Designing a minibinder against Tritrichomonas foetus profilin

The site on this profilin posed a problem of mixed chemistry. A helix carrying small residues, a leucine and several charged side chains lay beside strands bearing methionines and an arginine. A binder had to cover the nonpolar patches while accommodating the charges around them.

Target sequence: MSWVAYLAPIEQVSAGSAIISQQGAHCGHKGDWKANQAEEVNYANIFKNPSSYAGQSLTFGGKKFMVNRALDDMVMAQAGKEGVILQKSKTVIVCAHYVEGQVAGNVSARVDLVVRQLVDNGC

Starting binder, 68 residues: SRRAAFLRRHGAEMRARLREFLEGQRAHRREYGDAAFARDLLPPLERYFRREMAHFRAQAAAFERSLQ

Computed backbone of the complex, before any changes:
Amino acid sequence: MSWVAYLAPIEQVSAGSAIISQQGAHCGHKGDWKANQAEEVNYANIFKNPSSYAGQSLTFGGKKFMVNRALDDMVMAQAGKEGVILQKSKTVIVCAHYVEGQVAGNVSARVDLVVRQLVDNGC
Amino acid sequence: SRRAAFLRRHGAEMRARLREFLEGQRAHRREYGDAAFARDLLPPLERYFRREMAHFRAQAAAFERSLQ
């Protein structure tokens, strides 16, 4: 299964989504994915010490999002009614961007589903 | 008061998460049917909700410590 095929459940509830390696290399994306290479490297670096990002920010498409949840395997950040969710598997990080009208909890559940499918396939 | 303001905002956020969880279940169940929903979508929705409730509990505990 290709990286892009894994993203189908997230695409249904988000504006954009991606899979990156834990070194920040872009593996694939769907939708309007606006993160540049430097931003994706930063997402990977967050997971080296996620607790240090509580109350900090990350950027997506040059826009600042405030981190409001920072767990060992999952980060959520928000800018108004927009948000970014990052969750890592064993080998990759699943990323999603949602906008006004989309529901953070639904996007988080779809990201979680995709991460579980990746883990089940050895990723 | 600081306590009253915290409790009002904190309670509103918790109720919003519960409403989001229940609405998510209804919407996904309508779209996917009961079996696919229960197998694929309910467990991650419940994990999200449990994490949010744990966050709210920790937030309340931290607030109470700040008053001591």

The binder initially presented two helices. From the first, Glu20, His28 and Tyr32 reached the target. From the second, Leu41, Pro44, Leu45 and Tyr48 lay along the target helix, flanked by salt bridges from Arg47 to target Asp112 and from Glu52 to target Arg69.

No binder here was made or tested; all structures and binding effects were computed. Each round altered the working design, the best so far, and only improvements were carried forward.

1. Lysine in place of Glu52 was predicted to be highly detrimental to binding. On the binder's second helix, the glutamate had formed a salt bridge with target Arg69, whereas lysine only grazed target Gln78. Reversing the charge removed an attraction and probably introduced repulsion.

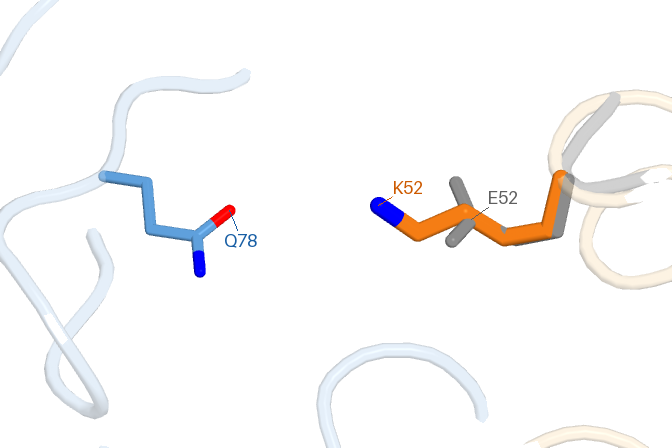
Lysine in place of Glu52 near target Gln78, with the old binder laid onto the new pose (old side chain gray, new one orange, target residues blue). Dashes in these pictures mark polar contacts in a single prediction; only those that persist from model to model count as bonds in the text.

2. For leucine in place of Glu20, predicted affinity declined. This first-helix glutamate had rested against target Val103 and hydrogen-bonded to the backbone of target Gly105. Leucine, which has no polar group to offer, made no lasting contact.

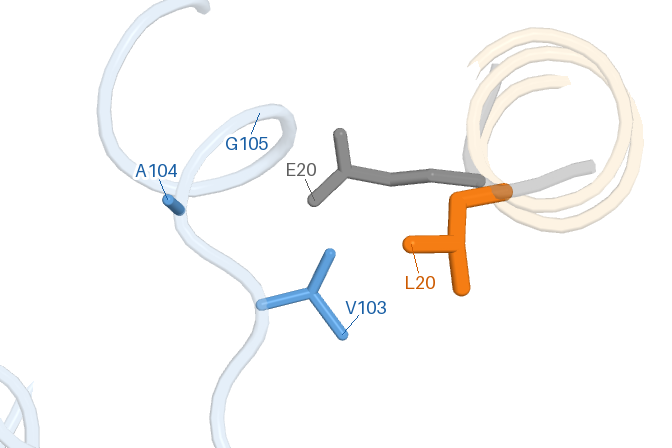
Leucine in place of Glu20, beside target Val103, Ala104 and Gly105.

3. Leucine in place of Phe56 was evaluated next, and gave a tighter predicted binder. Neither second-helix side chain held a contact with the target, but binder Asp40 and Leu41 now packed against target Leu113, and Asp40 gained a backbone hydrogen bond with target Arg116. The smaller residue may have let the helices settle differently. Leu56 entered the working design.

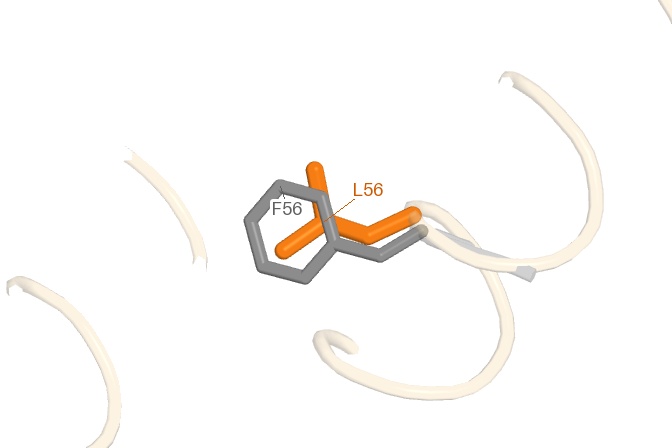
Leucine in place of Phe56, with the old binder laid onto the new pose and no target residue close enough to draw.

4. The variant with alanine in place of Glu52 was predicted to bind far worse. Alanine scarcely reached target Arg69, and the salt bridge vanished. Since no positive charge had been added this time, losing the carboxylate appeared to be costly in itself.

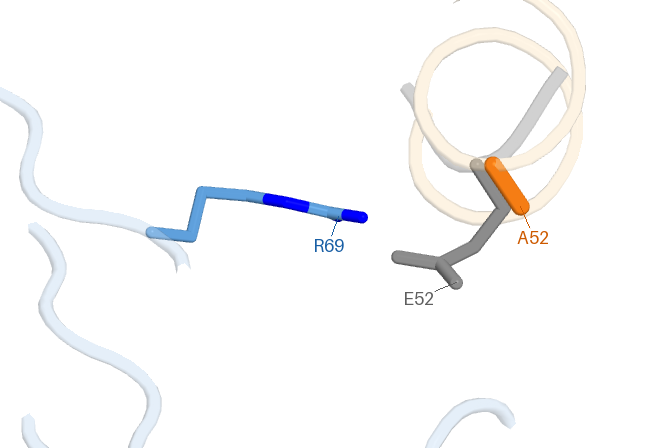
Alanine in place of Glu52, opposite target Arg69.

5. For isoleucine in place of Leu41, together with glutamate in place of Ala61, the computed verdict was unfavorable. Leucine had packed against target Leu113, while isoleucine merely brushed it and target Arg110, and neighboring binder Asp40 lost contacts. Position 61, farther along the second helix, stayed off the interface. Poorer fit at 41 was plausible, but the changes were not separated.

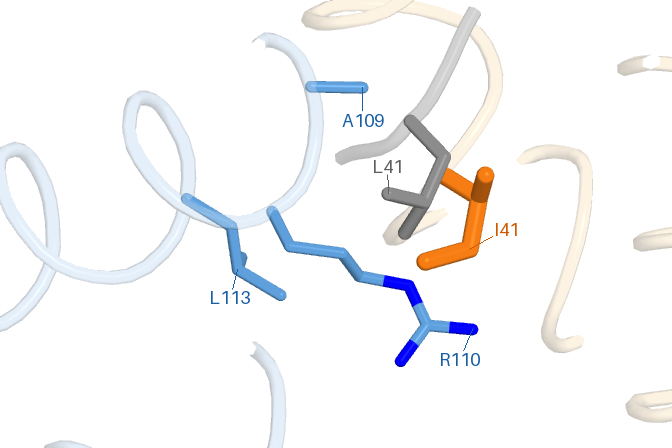
Isoleucine in place of Leu41, near target Ala109, Arg110 and Leu113.

6. With leucine in place of His10 and arginine in place of Gln25, the target was predicted to be engaged better. Neither first-helix position made steady contact before or after, so the interface did not explain the gain. Both new residues generally suit helices, which may have helped. Both were kept.

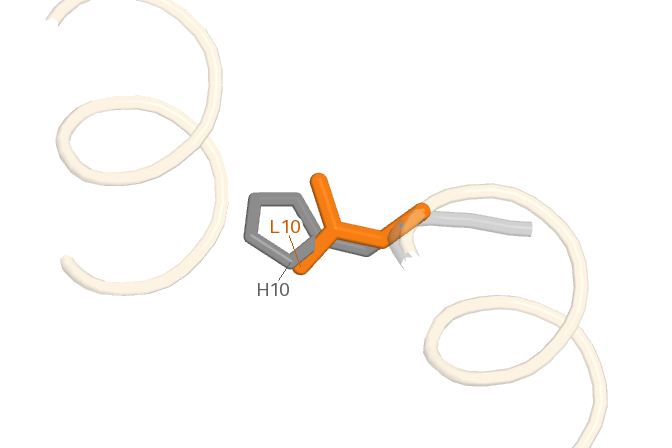
Leucine in place of His10, with no target residue close enough to draw.

7. Glutamate in place of Arg47, combined with tryptophan in place of Glu52, was predicted to be severely detrimental. The original residues had formed salt bridges with target Asp112 and Arg69, respectively. The variant could make neither, and no reliable bound arrangement emerged. Its acid at 47 might also have been repelled by target Asp112.

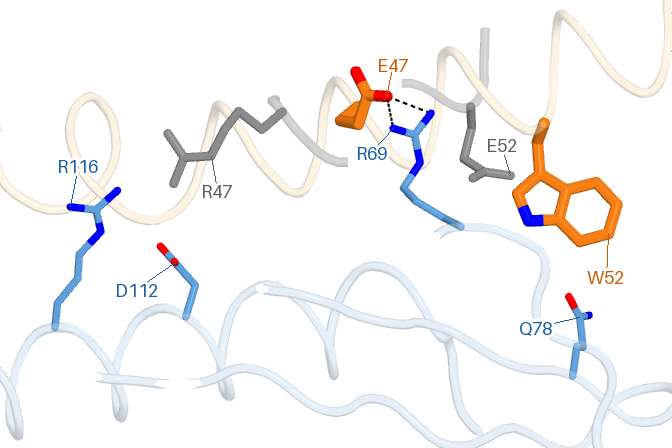
Glutamate in place of Arg47 and tryptophan in place of Glu52, with target Arg69, Gln78, Asp112 and Arg116.

8. With leucine in place of Ala27, predicted affinity improved. Alanine had made no steady contact from the first helix, whereas leucine lightly touched target Val13, Asn106 and Arg110. Binder His28 gained a hydrogen bond to target Asn106, and binder Tyr32 gave up its hydrogen bond to target Arg110 while gaining packing on target Leu113. The longer side chain probably helped seat this helix, and it joined the working design.

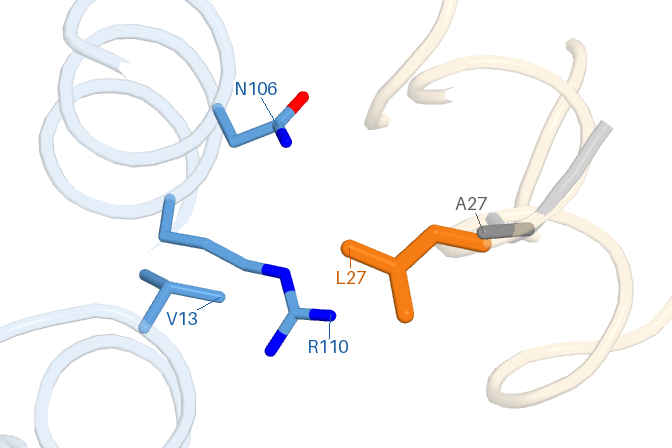
Leucine in place of Ala27, near target Val13, Asn106 and Arg110.

9. Valine in place of His28 produced a much looser predicted binder. The histidine ring had both packed against and hydrogen-bonded to target Asn106 and Arg110. Short, nonpolar valine did neither, and binder Tyr32 and Asp40 also left target Leu113. Histidine thus seemed to anchor the first helix through both shape and polarity.

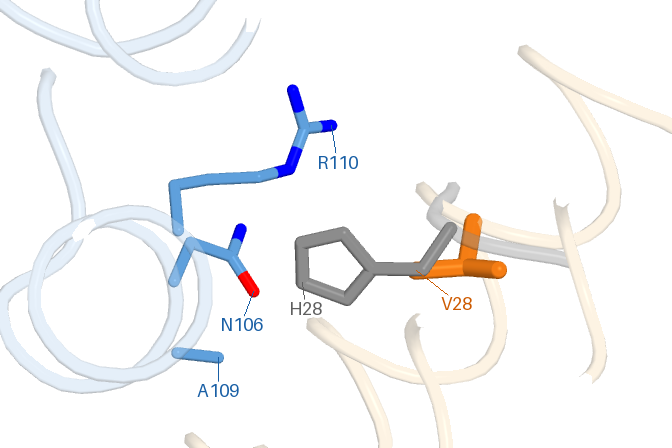
Valine in place of His28, facing target Asn106, Ala109 and Arg110.

10. The variant with glutamate in place of Arg51 was predicted to bind about equally well. In the working design, this second-helix arginine lay near the like charge of target Arg69. Glutamate made a salt bridge there, but binder His55 lost its packing on the same arginine, perhaps offsetting the benefit. Arg51 was retained.

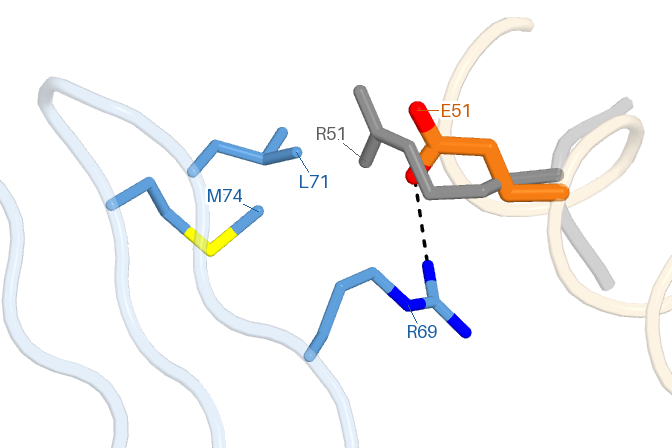
Glutamate in place of Arg51, near target Arg69, Leu71 and Met74.

11. For isoleucine in place of Leu45, the modelled verdict on binding was unfavorable. Leucine had fitted against target Gly105 and Ala109, while its isomer only skimmed Ala109. Such small target residues leave a shallow surface, which isoleucine, branching nearer the backbone, apparently covered less well.

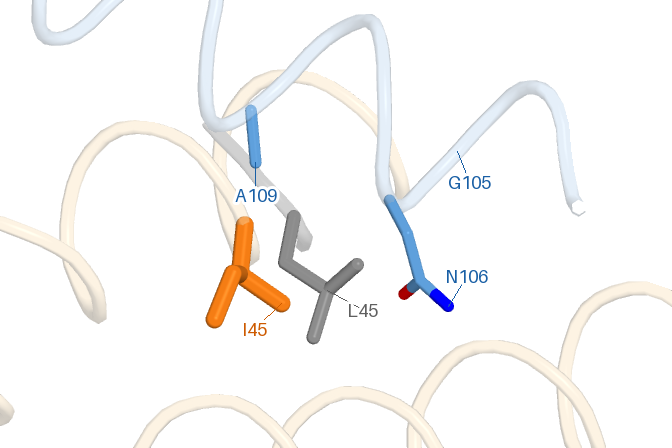
Isoleucine in place of Leu45, over target Gly105, Asn106 and Ala109.

12. With glycine in place of Glu31 and glutamate in place of Arg47, predicted engagement was far worse. Binder Glu31 had hydrogen-bonded to target Gln12 and paired with target Arg110, while binder Arg47 had paired with target Asp112. The variant had no trustworthy pose. Each helix had lost a charged partner for the target, and glycine may also have loosened the first helix.

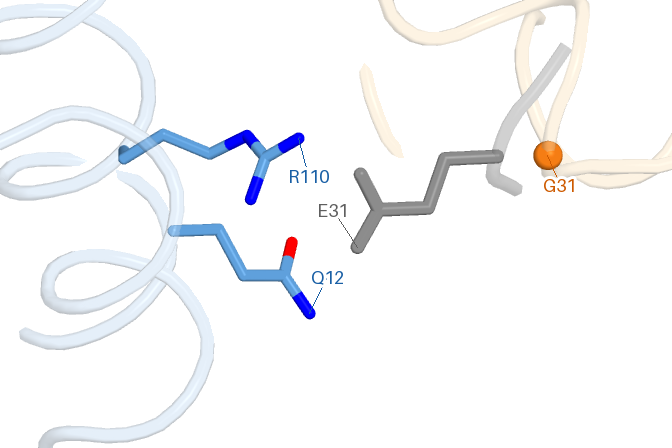
Glycine in place of Glu31, near target Gln12 and Arg110.

13. Glutamine in place of Asp40 was predicted to be roughly neutral for binding. It preserved packing against target Leu113 but lost the salt bridge and backbone hydrogen bond with target Arg116. Those polar contacts evidently contributed little, perhaps because water competed for them. Asp40 stayed.

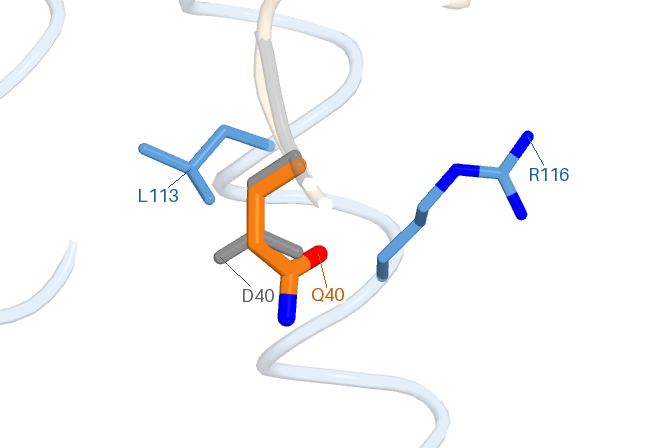
Glutamine in place of Asp40, beside target Leu113 and Arg116.

14. For phenylalanine in place of Gly24, together with lysine in place of Leu41, predicted affinity fell sharply. Glycine had just touched target Asn106, and leucine had packed on target Ala109. The variant could not be placed with confidence. A ring at 24 might have crowded the interface, and lysine might have clashed in charge with target Arg110, but either explanation remained open.

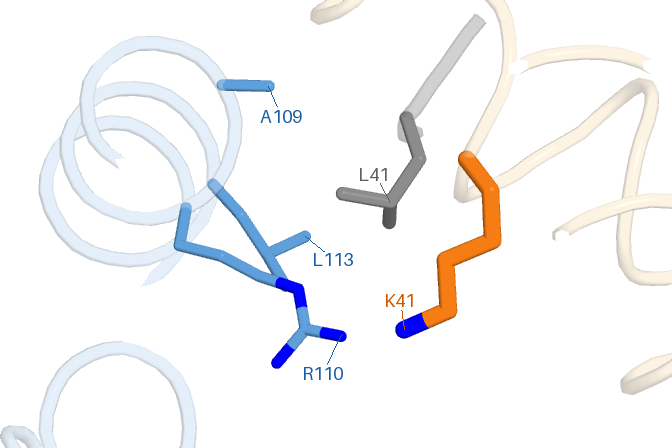
Lysine in place of Leu41, near target Ala109, Arg110 and Leu113.

15. Valine in place of His28, now paired with alanine in place of Pro44, gave a far looser predicted binder. Valine again lost the contacts with target Asn106 and Arg110, while alanine packed on target Ala109 and Asp112 as proline had. Valine alone had caused a large decline in round 9, so little could be concluded about position 44.

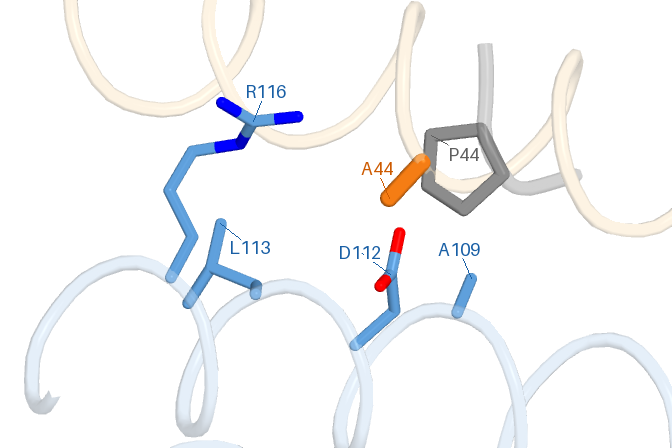
Alanine in place of Pro44, near target Ala109, Asp112, Leu113 and Arg116.

16. The variant with arginine in place of Tyr48 and tyrosine in place of His55 was predicted to bind much worse. Tyr48 had covered target Met76, Ala104 and Gly105; arginine touched only Gly105 and Ser108 of the target. Position 55 packed on target Arg69 either way. Losing aromatic cover over a nonpolar patch was the likelier cause, though it was not isolated.

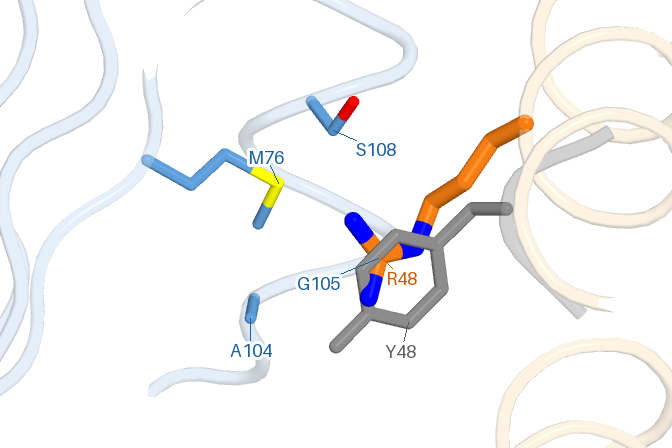
Arginine in place of Tyr48, with target Met76, Ala104, Gly105 and Ser108.

17. For tyrosine in place of Leu41 and valine in place of Tyr48, the predicted verdict was unfavorable. Packing at 41 moved from target Ala109 to target Arg110 and Leu113. Valine met target Ser108 and Ala109, abandoning the patch around target Met76, and binder His28 lost contacts too. Both changes altered the fit, so neither could be singled out.

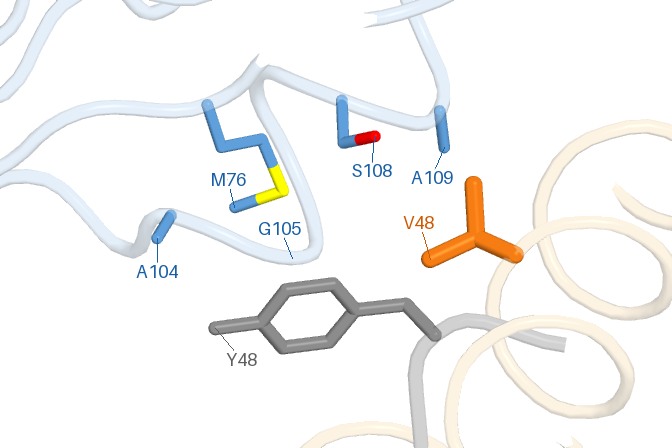
Valine in place of Tyr48, with target Met76, Ala104, Gly105, Ser108 and Ala109.

18. With proline in place of Leu27 and glutamine in place of Tyr32, the target was predicted to be engaged far less well. Leucine's light contacts disappeared, as did tyrosine's packing on target Arg110 and Leu113, and binder His28 lost its hydrogen bonds. Proline may have distorted the first helix, while glutamine lacked the ring's broad surface.

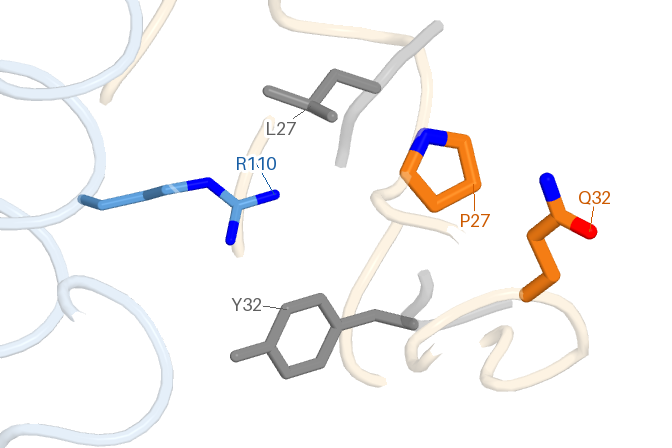
Glutamine in place of Tyr32 and proline in place of Leu27, near target Arg110, with the old binder laid onto the new pose.

19. Phenylalanine in place of Leu41 was predicted to be strongly detrimental. The ring packed on target Arg110 and Leu113 instead of Ala109, while binder Tyr32 lost target Leu113 and binder His28 lost its bond to target Asn106. The ring may have disturbed these neighbors, although contacts did not explain why the tyrosine-containing variant of round 17 suffered less.

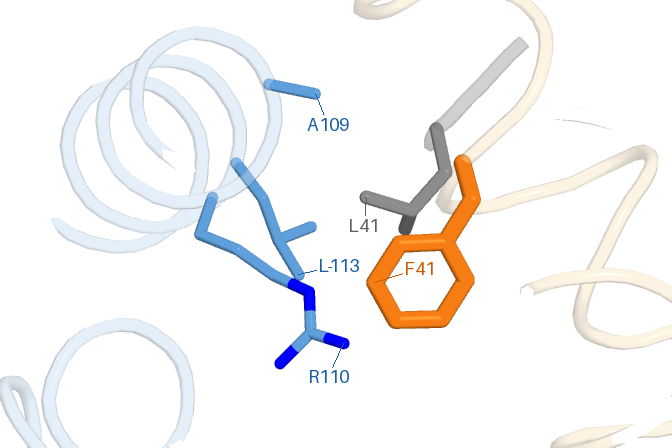
Phenylalanine in place of Leu41, near target Ala109, Arg110 and Leu113.

The best design was that of round 8, carrying Leu10, Arg25, Leu27 and Leu56. It was predicted to bind far better than the starting binder, with a confidently modelled interface.

Final binder: SRRAAFLRRLGAEMRARLREFLEGRRLHRREYGDAAFARDLLPPLERYFRREMAHLRAQAAAFERSLQ

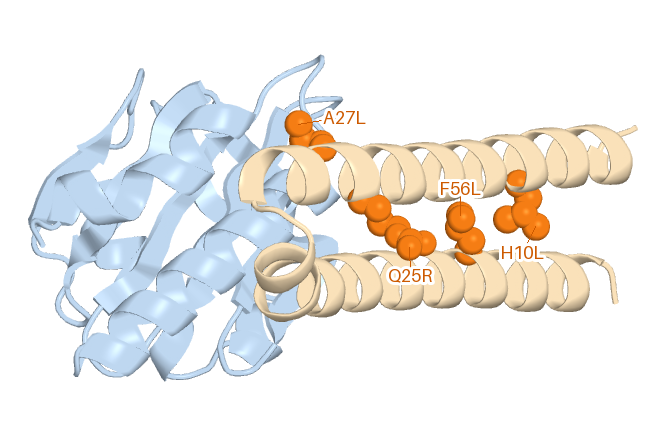
The final complex, with the target pale blue, the binder pale orange and the side chains that differ from the start as orange spheres.

The predictions favored a binder that covered the target helix closely and held its flanking charges. Single changes supported an acid at binder position 52 for target Arg69, histidine at 28 for target Asn106 and Arg110, glutamate at 20 beside target Val103, and leucines at 41 and 45 over target Ala109. Paired changes pointed less firmly to tyrosine at 48 over target Met76, tyrosine at 32 against target Arg110 and Leu113, arginine at 47 for target Asp112, and glutamate at 31 for target Arg110.

The predictions disfavored removing the acid at 52, putting valine at 28, or replacing the leucines at 41 and 45, even with an isomer. Positions 40 and 51 tolerated altered charge. The computed gains came from leucine at the rim at 27 and from changes off the interface at 56 and, jointly, at 10 and 25, all of which left the central contact residues in place.